Mutating a minibinder against zebrafish RGL1

Our target is the N-terminal Ras-GEF domain of Ral guanine nucleotide dissociation stimulator-like 1, from Danio rerio.

Here is the target sequence: KIRSIRAGTLERLVETLLTAFGDNDLTYTSIFLSTYRAFASTQSVLELLLDRYGSFEDCEGERSQCQTGESRKAVRKALASILRAWLDQCPEDFQEPPSYPSLHRVLGFLQKAMPGSEPMRRAQSLLEQLR

And here is our starting minibinder: GGPRYFMSSAEYEPDKNGNITILNSAAIIDEDGKLKSMITILENGKIIKEFSAEEFGVDPDRQLSDEEIEEKLDEKADEAYEEYLNQ

The two are predicted to dock like this:
């Protein structure tokens, strides 16, 4: 039996999705996506995730000069991977009746930030299935 | 402040067909450090077992150390796994 454990406030756990992908990111992401509904809504997690992502983009673009290109690229890859995994493995999280607000939030973000990306295509496909 | 959450994953040995089971678990700790609930989830995201602190025989007013919470998560994951195998 192999065991791993993580703990923290919701804000810290969500931020870790973006920053831990280089170590045990596959395990951490899977654990979070399978457990978070016990303590948070999809909208809350999504807003925190996108807010923390924006903080990394703002810091990298304005003031931080250390490994900025590689850090920005890594965080962008992490977000795309998280969203793809979320849409692929837990599409029902984005199906809140009647208007699917989480799905529309993700689509709006990806259209602006990552047009043509794999998570963008999966989010669009899901929306078409729900019409 | 605010509540804290524990998340854990347990990977069990393959069955005779080579299938690997991974159970993910969560515990919710309120802002006073008291255990509010624990859940145990199969790897596909379905909740198979959910417990309150009282169901574990833990005083709901007792503050648990991180080590105690980790032990309870591991113990309850094992219980849920045994029940899953017997379905």
């Amino acid at each position: 039996k192999i065991r791993s454990i993580r703990a923290g406030t919701l804000e810290r756990l969500v931020e870790t999705l973006l920053t831990a992908f280089g170590d045990n990111d596959l395990t951490y992401t899977s654990i979070f996506l399978s457990t978070y509904r016990a303590f948070a809504s999809t909208q809350s997690v999504l807003e925190l995730l996108l807010d923390r992502y924006g903080s990394f983009e703002d810091c990298e673009g304005e003031r931080s000069q250390c490994q900025t290109g590689e850090s920005r690229k890594a965080v962008r890859k992490a977000l795309a991977s998280i969203l793809r995994a979320w849409l692929d493995q837990c599409p029902e999280d984005f199906q809140e009746p009647p208007s699917y607000p989480s799905l529309h939030r993700v689509l709006g973000f990806l259209q602006k930030a990552m047009p043509g990306s794999e998570p963008m295509r999966r989010a669009q496909s899901l929306l078409e299935q729900l019409r | 402040g605010g509540p804290r959450y524990f998340m854990s994953s347990a990977e069990y040995e393959p069955d005779k067909n080579g299938n690997i089971t991974i159970l993910n678990s969560a515990a919710i700790i309120d802002e006073d450090g008291k255990l509010k609930s624990m859940i145990t989830i199969l790897e596909n995201g379905k909740i198979i077992k959910e417990f309150s602190a009282e169901e574990f025989g833990v005083d709901p007013d007792r503050q648990l150390s991180d080590e105690e919470i980790e032990e309870k998560l591991d113990e309850k994951a094992d219980e849920a796994y045994e029940e899953y195998l017997n379905q």

All the structures and effects we discuss are predicted rather than measured, so real binding may differ.

Our first mutant, E70Y, seems to hurt predicted binding. Glu70, on the binder's helix, rests against target Ile5, and so does the tyrosine. Elsewhere some contacts appear, but the binder's first strand loses side-chain packing with target Ile5, Gly8 and Leu13. Perhaps the bulky ring disturbs how that strand sits. The starting design remains our incumbent, the best so far.

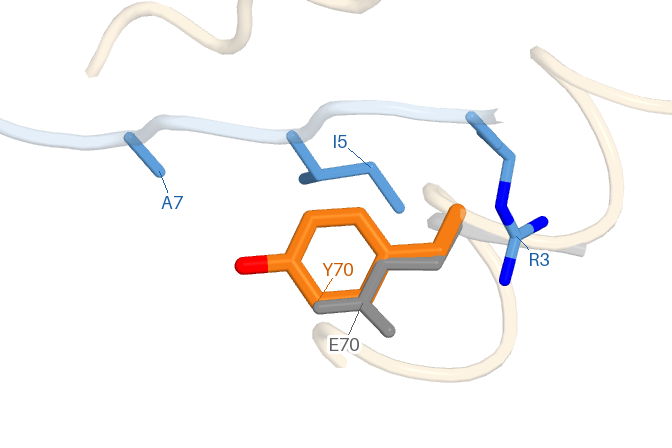
E70Y beside target Arg3, Ile5 and Ala7, with the old side chain gray, the new one orange and target residues blue. Only one of the repeated predictions is pictured each time, with dashes for its possible hydrogen bonds; the text goes by what most predictions agree on, which may be fewer bonds.

Introducing G45E is expected to leave binding intact. Gly45, in a binder loop, has no lasting contact with the target. Glutamate reaches target Ser34 and forms a salt bridge with Arg37, but also approaches the target's Glu92. Attraction and repulsion may cancel, and we keep the glycine.

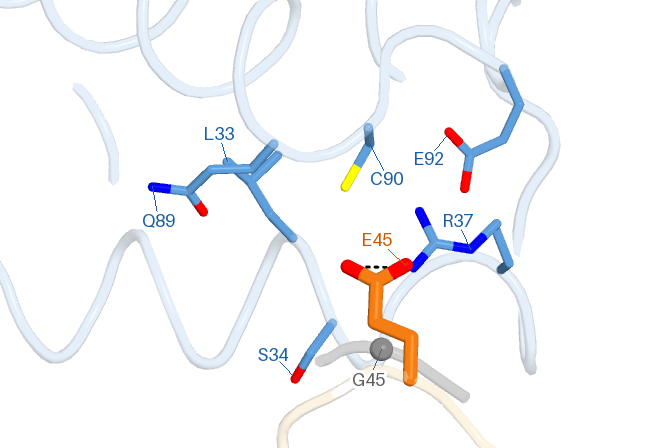
G45E with target Ser34, Arg37 and Glu92.

Now we make two changes, R4Y and Q63D, and the predicted outcome is a steep decline. On the binder's first strand, Arg4 lies against target Gly8, and tyrosine adds target Ala7. Binder loop position 63 makes no steady contact either way. Both mutations make the binder more negative, but the contacts offer no clear explanation, and we cannot blame either alone. Both are dropped.

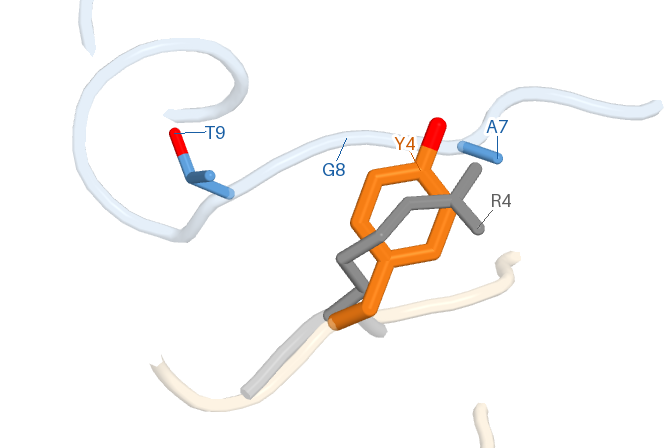
R4Y with target Ala7, Gly8 and Thr9.

The computed effect of E11D with D74E is neutral. On the first strand, binder position 11 moves its backbone hydrogen bond from target Ile2 to Lys1 and gains a salt bridge to Arg3. Helix position 74 trades its salt bridges with target Lys1 and Arg3 for packing against Ile2. This end of the target seems to accept either arrangement, and the incumbent stays.

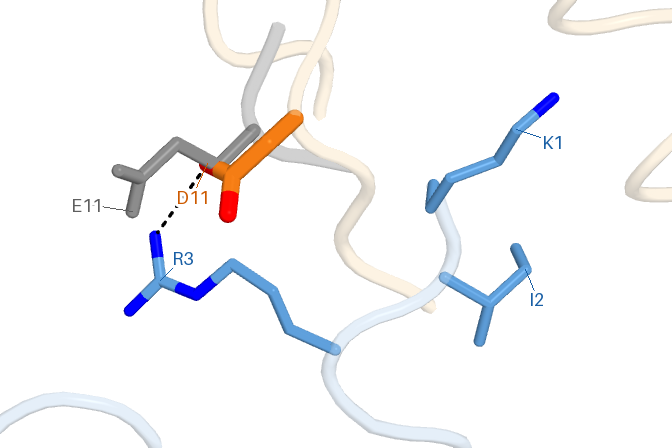
E11D with target Lys1, Ile2 and Arg3.

Next is M7Y, which seems to hurt predicted binding badly. The binder's Met7 pairs its backbone with target Arg6 and tucks its side chain among target Leu13, Tyr28, Phe32 and Phe39. With tyrosine, the binder can no longer be placed reliably. A rigid ring with a polar tip probably fits this hydrophobic pocket poorly, so we discard it.

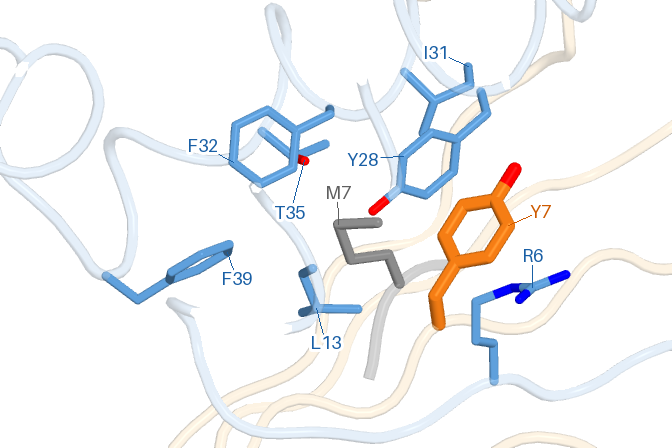
M7Y with target Leu13, Tyr28, Phe32 and Phe39.

Introducing S9Y and Y12Q, both on the first strand, is predicted to lower binding. Binder Tyr9 keeps serine's backbone bond to target Ser4 and its contact with Ile31, and adds Thr27. Binder Gln12 only grazes target Lys1, where the old ring packed. Losing that packing could be the cost, although this mutant cannot separate the two mutations. We take neither.

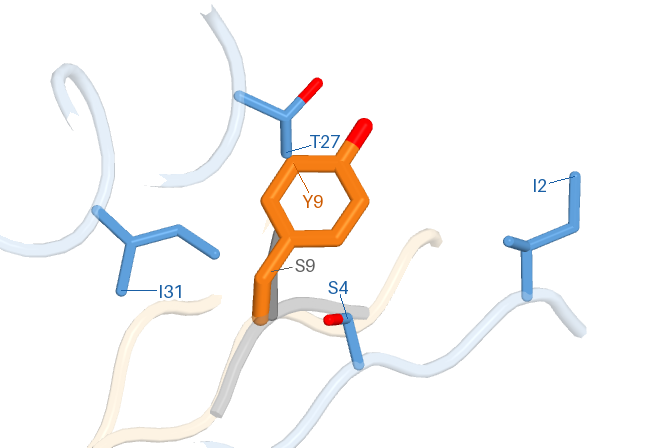
S9Y with target Ser4, Thr27 and Ile31.

We make the change M7L, and the modelled outcome is an improvement. Leucine keeps the backbone bond to target Arg6 and the packing with Leu13, Phe32 and Phe39, giving up target Tyr28. Less flexible than methionine and smaller than tyrosine, it may settle into the pocket more easily. This mutant becomes the incumbent.

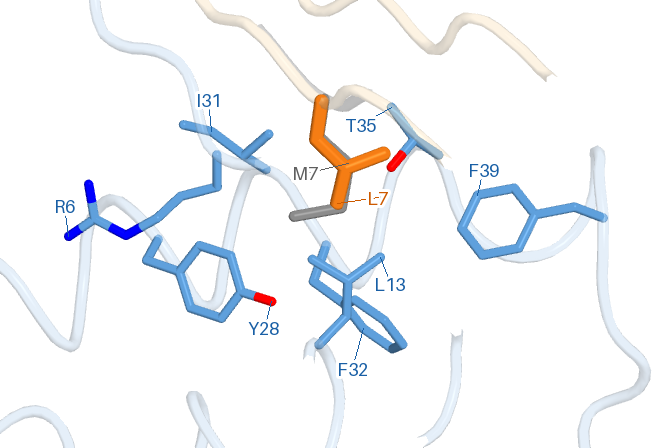
M7L with target Leu13, Tyr28, Phe32 and Phe39.

The predicted effect of L23V with N24D, on the second strand, is strongly negative. Binder position 23 has no stable target contact before or after. Binder Asp24, like asparagine, touches target Ile31 and hydrogen-bonds to Ser34. Partly burying a charge against that helix may be costly, though the valine could also affect the binder's fold. The incumbent stands.

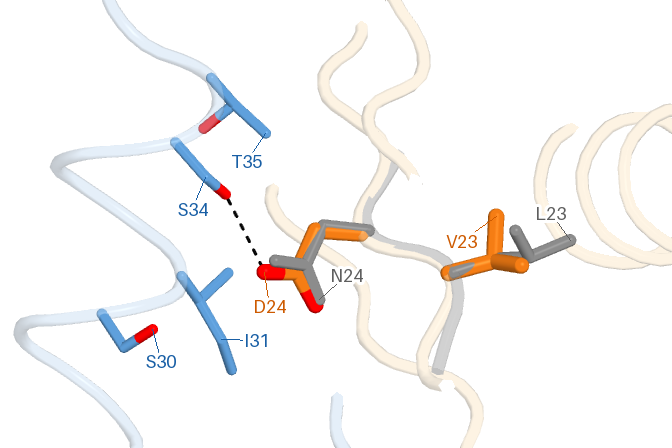
N24D and L23V with target Ser30, Ile31, Ser34 and Thr35.

The pair Y5M and I39N seems not to matter for predicted binding. Binder Met5 preserves tyrosine's backbone bond to target Gly8 and its packing with Leu10, Leu13 and Phe39, adding Thr9. On the third strand, binder Asn39 meets target Ala38 as isoleucine did. Position 5 apparently can do without a ring, but we carry neither mutation forward.

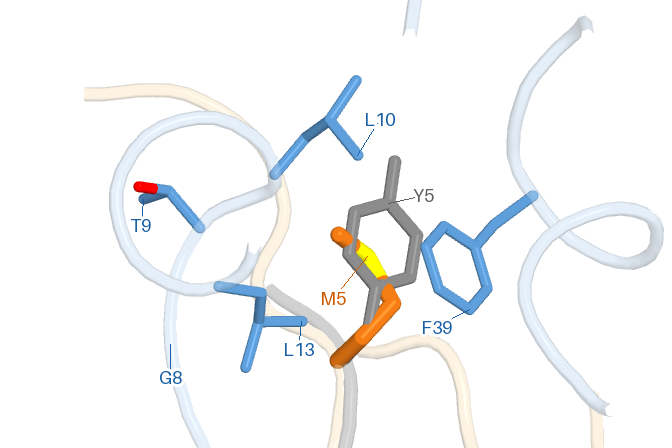
Y5M with target Gly8, Thr9, Leu10, Leu13 and Phe39.

Introducing S9Y alone is expected to leave binding about where it is. The backbone still pairs with target Ser4, and the ring again adds target Thr27 alongside Ile31. That points toward Y12Q in the earlier decline, although the binder now also carries Leu7. The incumbent is unchanged.

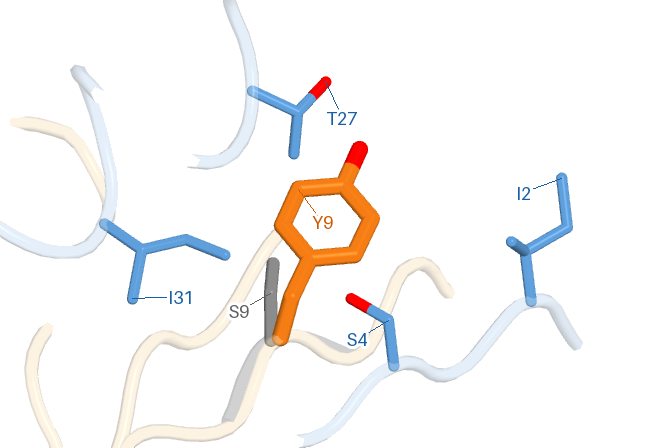
S9Y with target Ile2, Ser4, Thr27 and Ile31.

Now we combine S9Y with L73I, and the predicted outcome is an improvement. Binder Tyr9 makes the contacts we just saw, and binder Phe6 gains packing against target Ile5. Helix position 73 has no steady target contact with either side chain. Since S9Y alone is neutral, Ile73 seems to contribute indirectly, perhaps through the binder's internal packing; whether it needs the tyrosine is untested. Both join Leu7 in the incumbent.

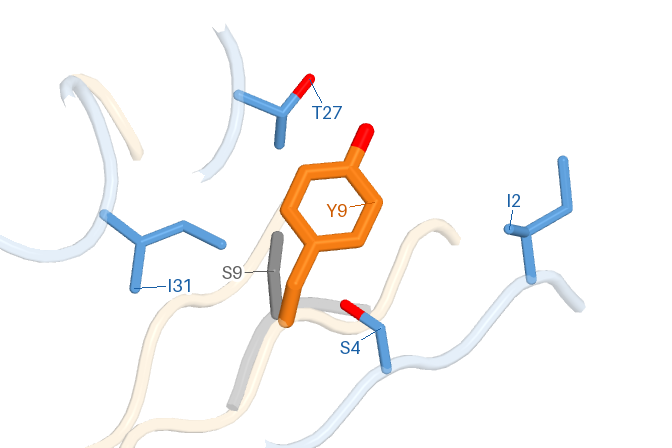
S9Y with target Ser4, Thr27 and Ile31.

The computed effect of N24V with I28Y is strongly negative. On the second strand, binder Val24 touches target Ile31 and Thr35 but cannot make asparagine's hydrogen bond to Ser34. The binder's Ile28 sits against target Phe39, whereas tyrosine only brushes it and Ala38. Either loss could matter, and we keep neither mutation.

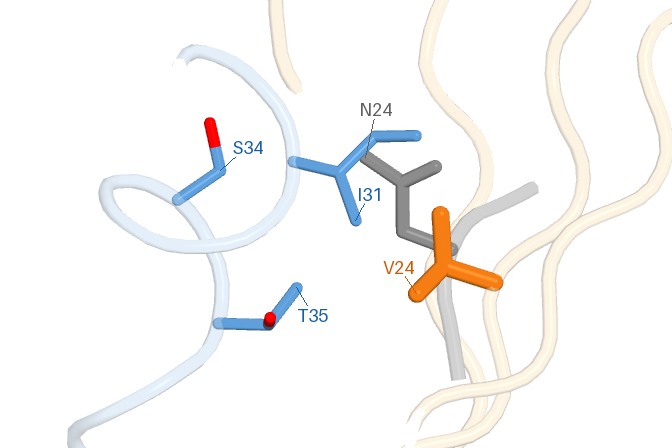
N24V with target Ile31, Ser34 and Thr35.

The pair R4S and S25Y seems to hurt modelled binding. Binder position 4 still touches target Gly8, while second-strand position 25 goes from skimming target Thr35 to leaning on Ile2. Backbone bonds to target Ile2 and Ser4 disappear, and one to Ile5 appears. This suggests that the paired strands have slipped out of alignment. We stay with the incumbent.

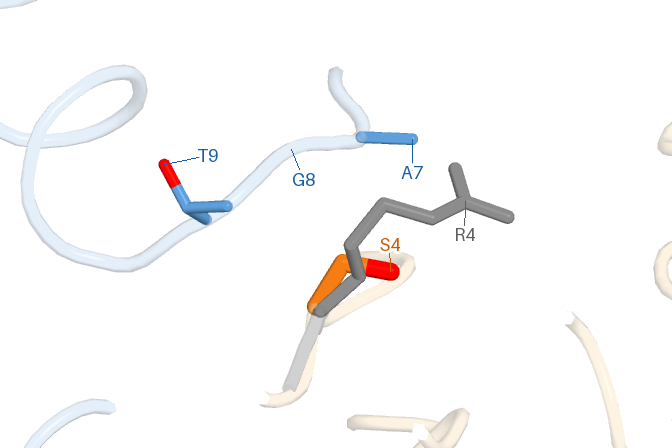
R4S with target Ala7, Gly8 and Thr9.

Introducing E13Q is predicted to leave binding intact. Glu13, in a binder loop, hydrogen-bonds to the backbone of target Lys1, which glutamine hardly reaches. Meanwhile the binder's helix gains a salt bridge to target Lys1 and loses one to Arg3. These polar contacts look interchangeable, and Glu13 stays.

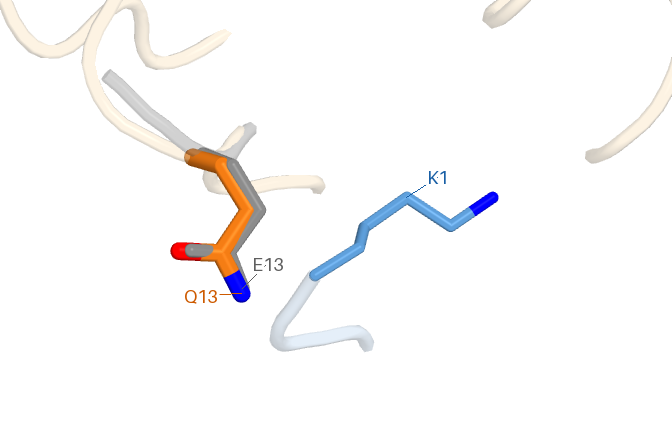
E13Q with target Lys1.

We make the change E70Y on the present incumbent, and the computed outcome is a decline. Either side chain touches target Ile5, but with tyrosine present, binder Phe6 loses its own contact there. As before, the ring may crowd the first strand, so we retain glutamate.

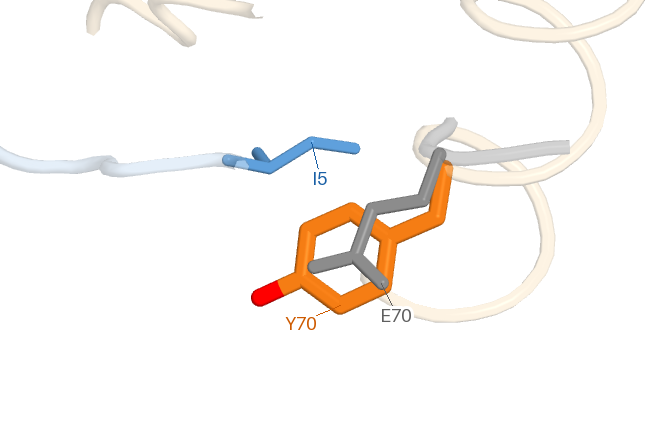
E70Y with target Ile5.

The predicted effect of L7Q with E70Y is strongly negative. Binder Gln7 keeps leucine's contacts and adds a hydrogen bond to target Thr35, while binder position 70 still meets target Ile5. The drop exceeds that of E70Y alone, which implicates the glutamine. One hydrogen bond probably cannot repay burying an amide in a hydrophobic pocket. Neither mutation is kept.

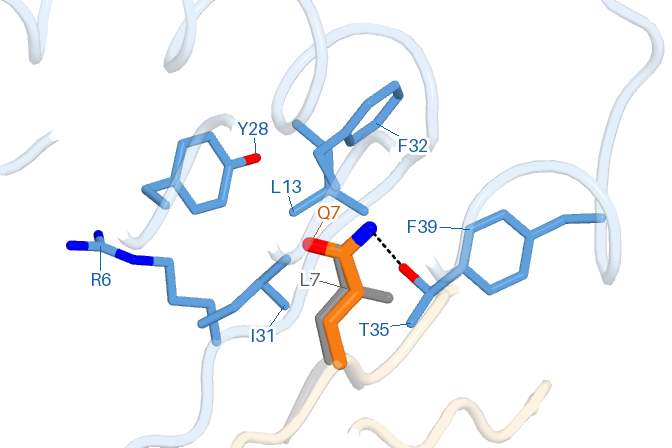
L7Q with target Leu13, Phe32, Thr35 and Phe39.

The pair E11Q and I41V seems to help predicted binding slightly. Binder Gln11 retains glutamate's backbone bond and packing with target Ile2. On the third strand, the smaller Val41 keeps target Ser34 but lets go of Thr35. These contacts do not explain the small gain, and we cannot credit either mutation alone. Both are carried forward.

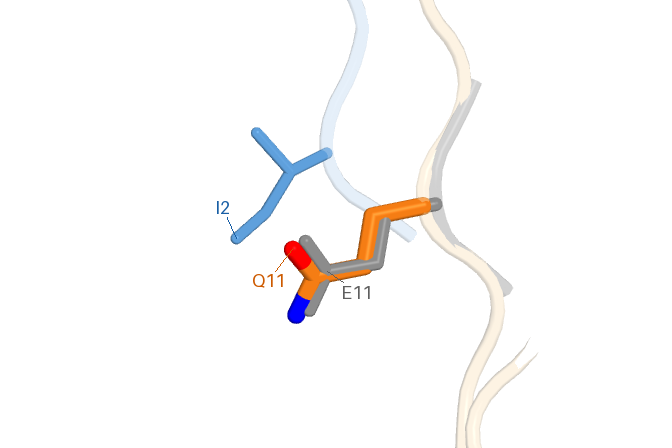
E11Q with target Ile2.

Our best design therefore carries M7L, S9Y, E11Q, I41V and L73I. It has a confidently modelled interface and ranks far above the start in predicted binding.

Here is its sequence: GGPRYFLSYAQYEPDKNGNITILNSAAIIDEDGKLKSMITVLENGKIIKEFSAEEFGVDPDRQLSDEEIEEKIDEKADEAYEEYLNQ

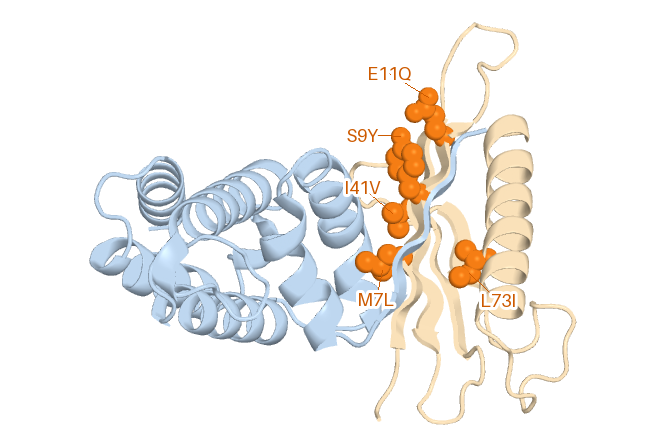
The final complex, with the target pale blue, the binder pale orange and side chains that differ from the start as orange spheres.

So what does this target want? The predictions favor a binder strand whose positions 5, 7, 9 and 11 pair, backbone to backbone, with target Gly8, Arg6, Ser4 and Ile2. Position 7 does best with leucine, a compact hydrophobic side chain among target Leu13, Phe32 and Phe39. Position 5 appears to suit a large, mostly nonpolar residue, tyrosine or methionine. Tyrosine at 9 is favored in company with isoleucine at 73.

Around that strand, the favored designs keep the binder's neutral Asn24 bonded to target Ser34, its Ile28 against target Phe39, and its Tyr12 against target Lys1. Acidic helix residues face target Lys1 and Arg3, with some freedom in how they pair. The predictions argue against tyrosine or glutamine at binder position 7 and tyrosine at 70. More tentatively, because those mutations come in pairs, they also discourage adding a charge or removing the hydrogen bond at 24, and any change that shifts the strand pairing.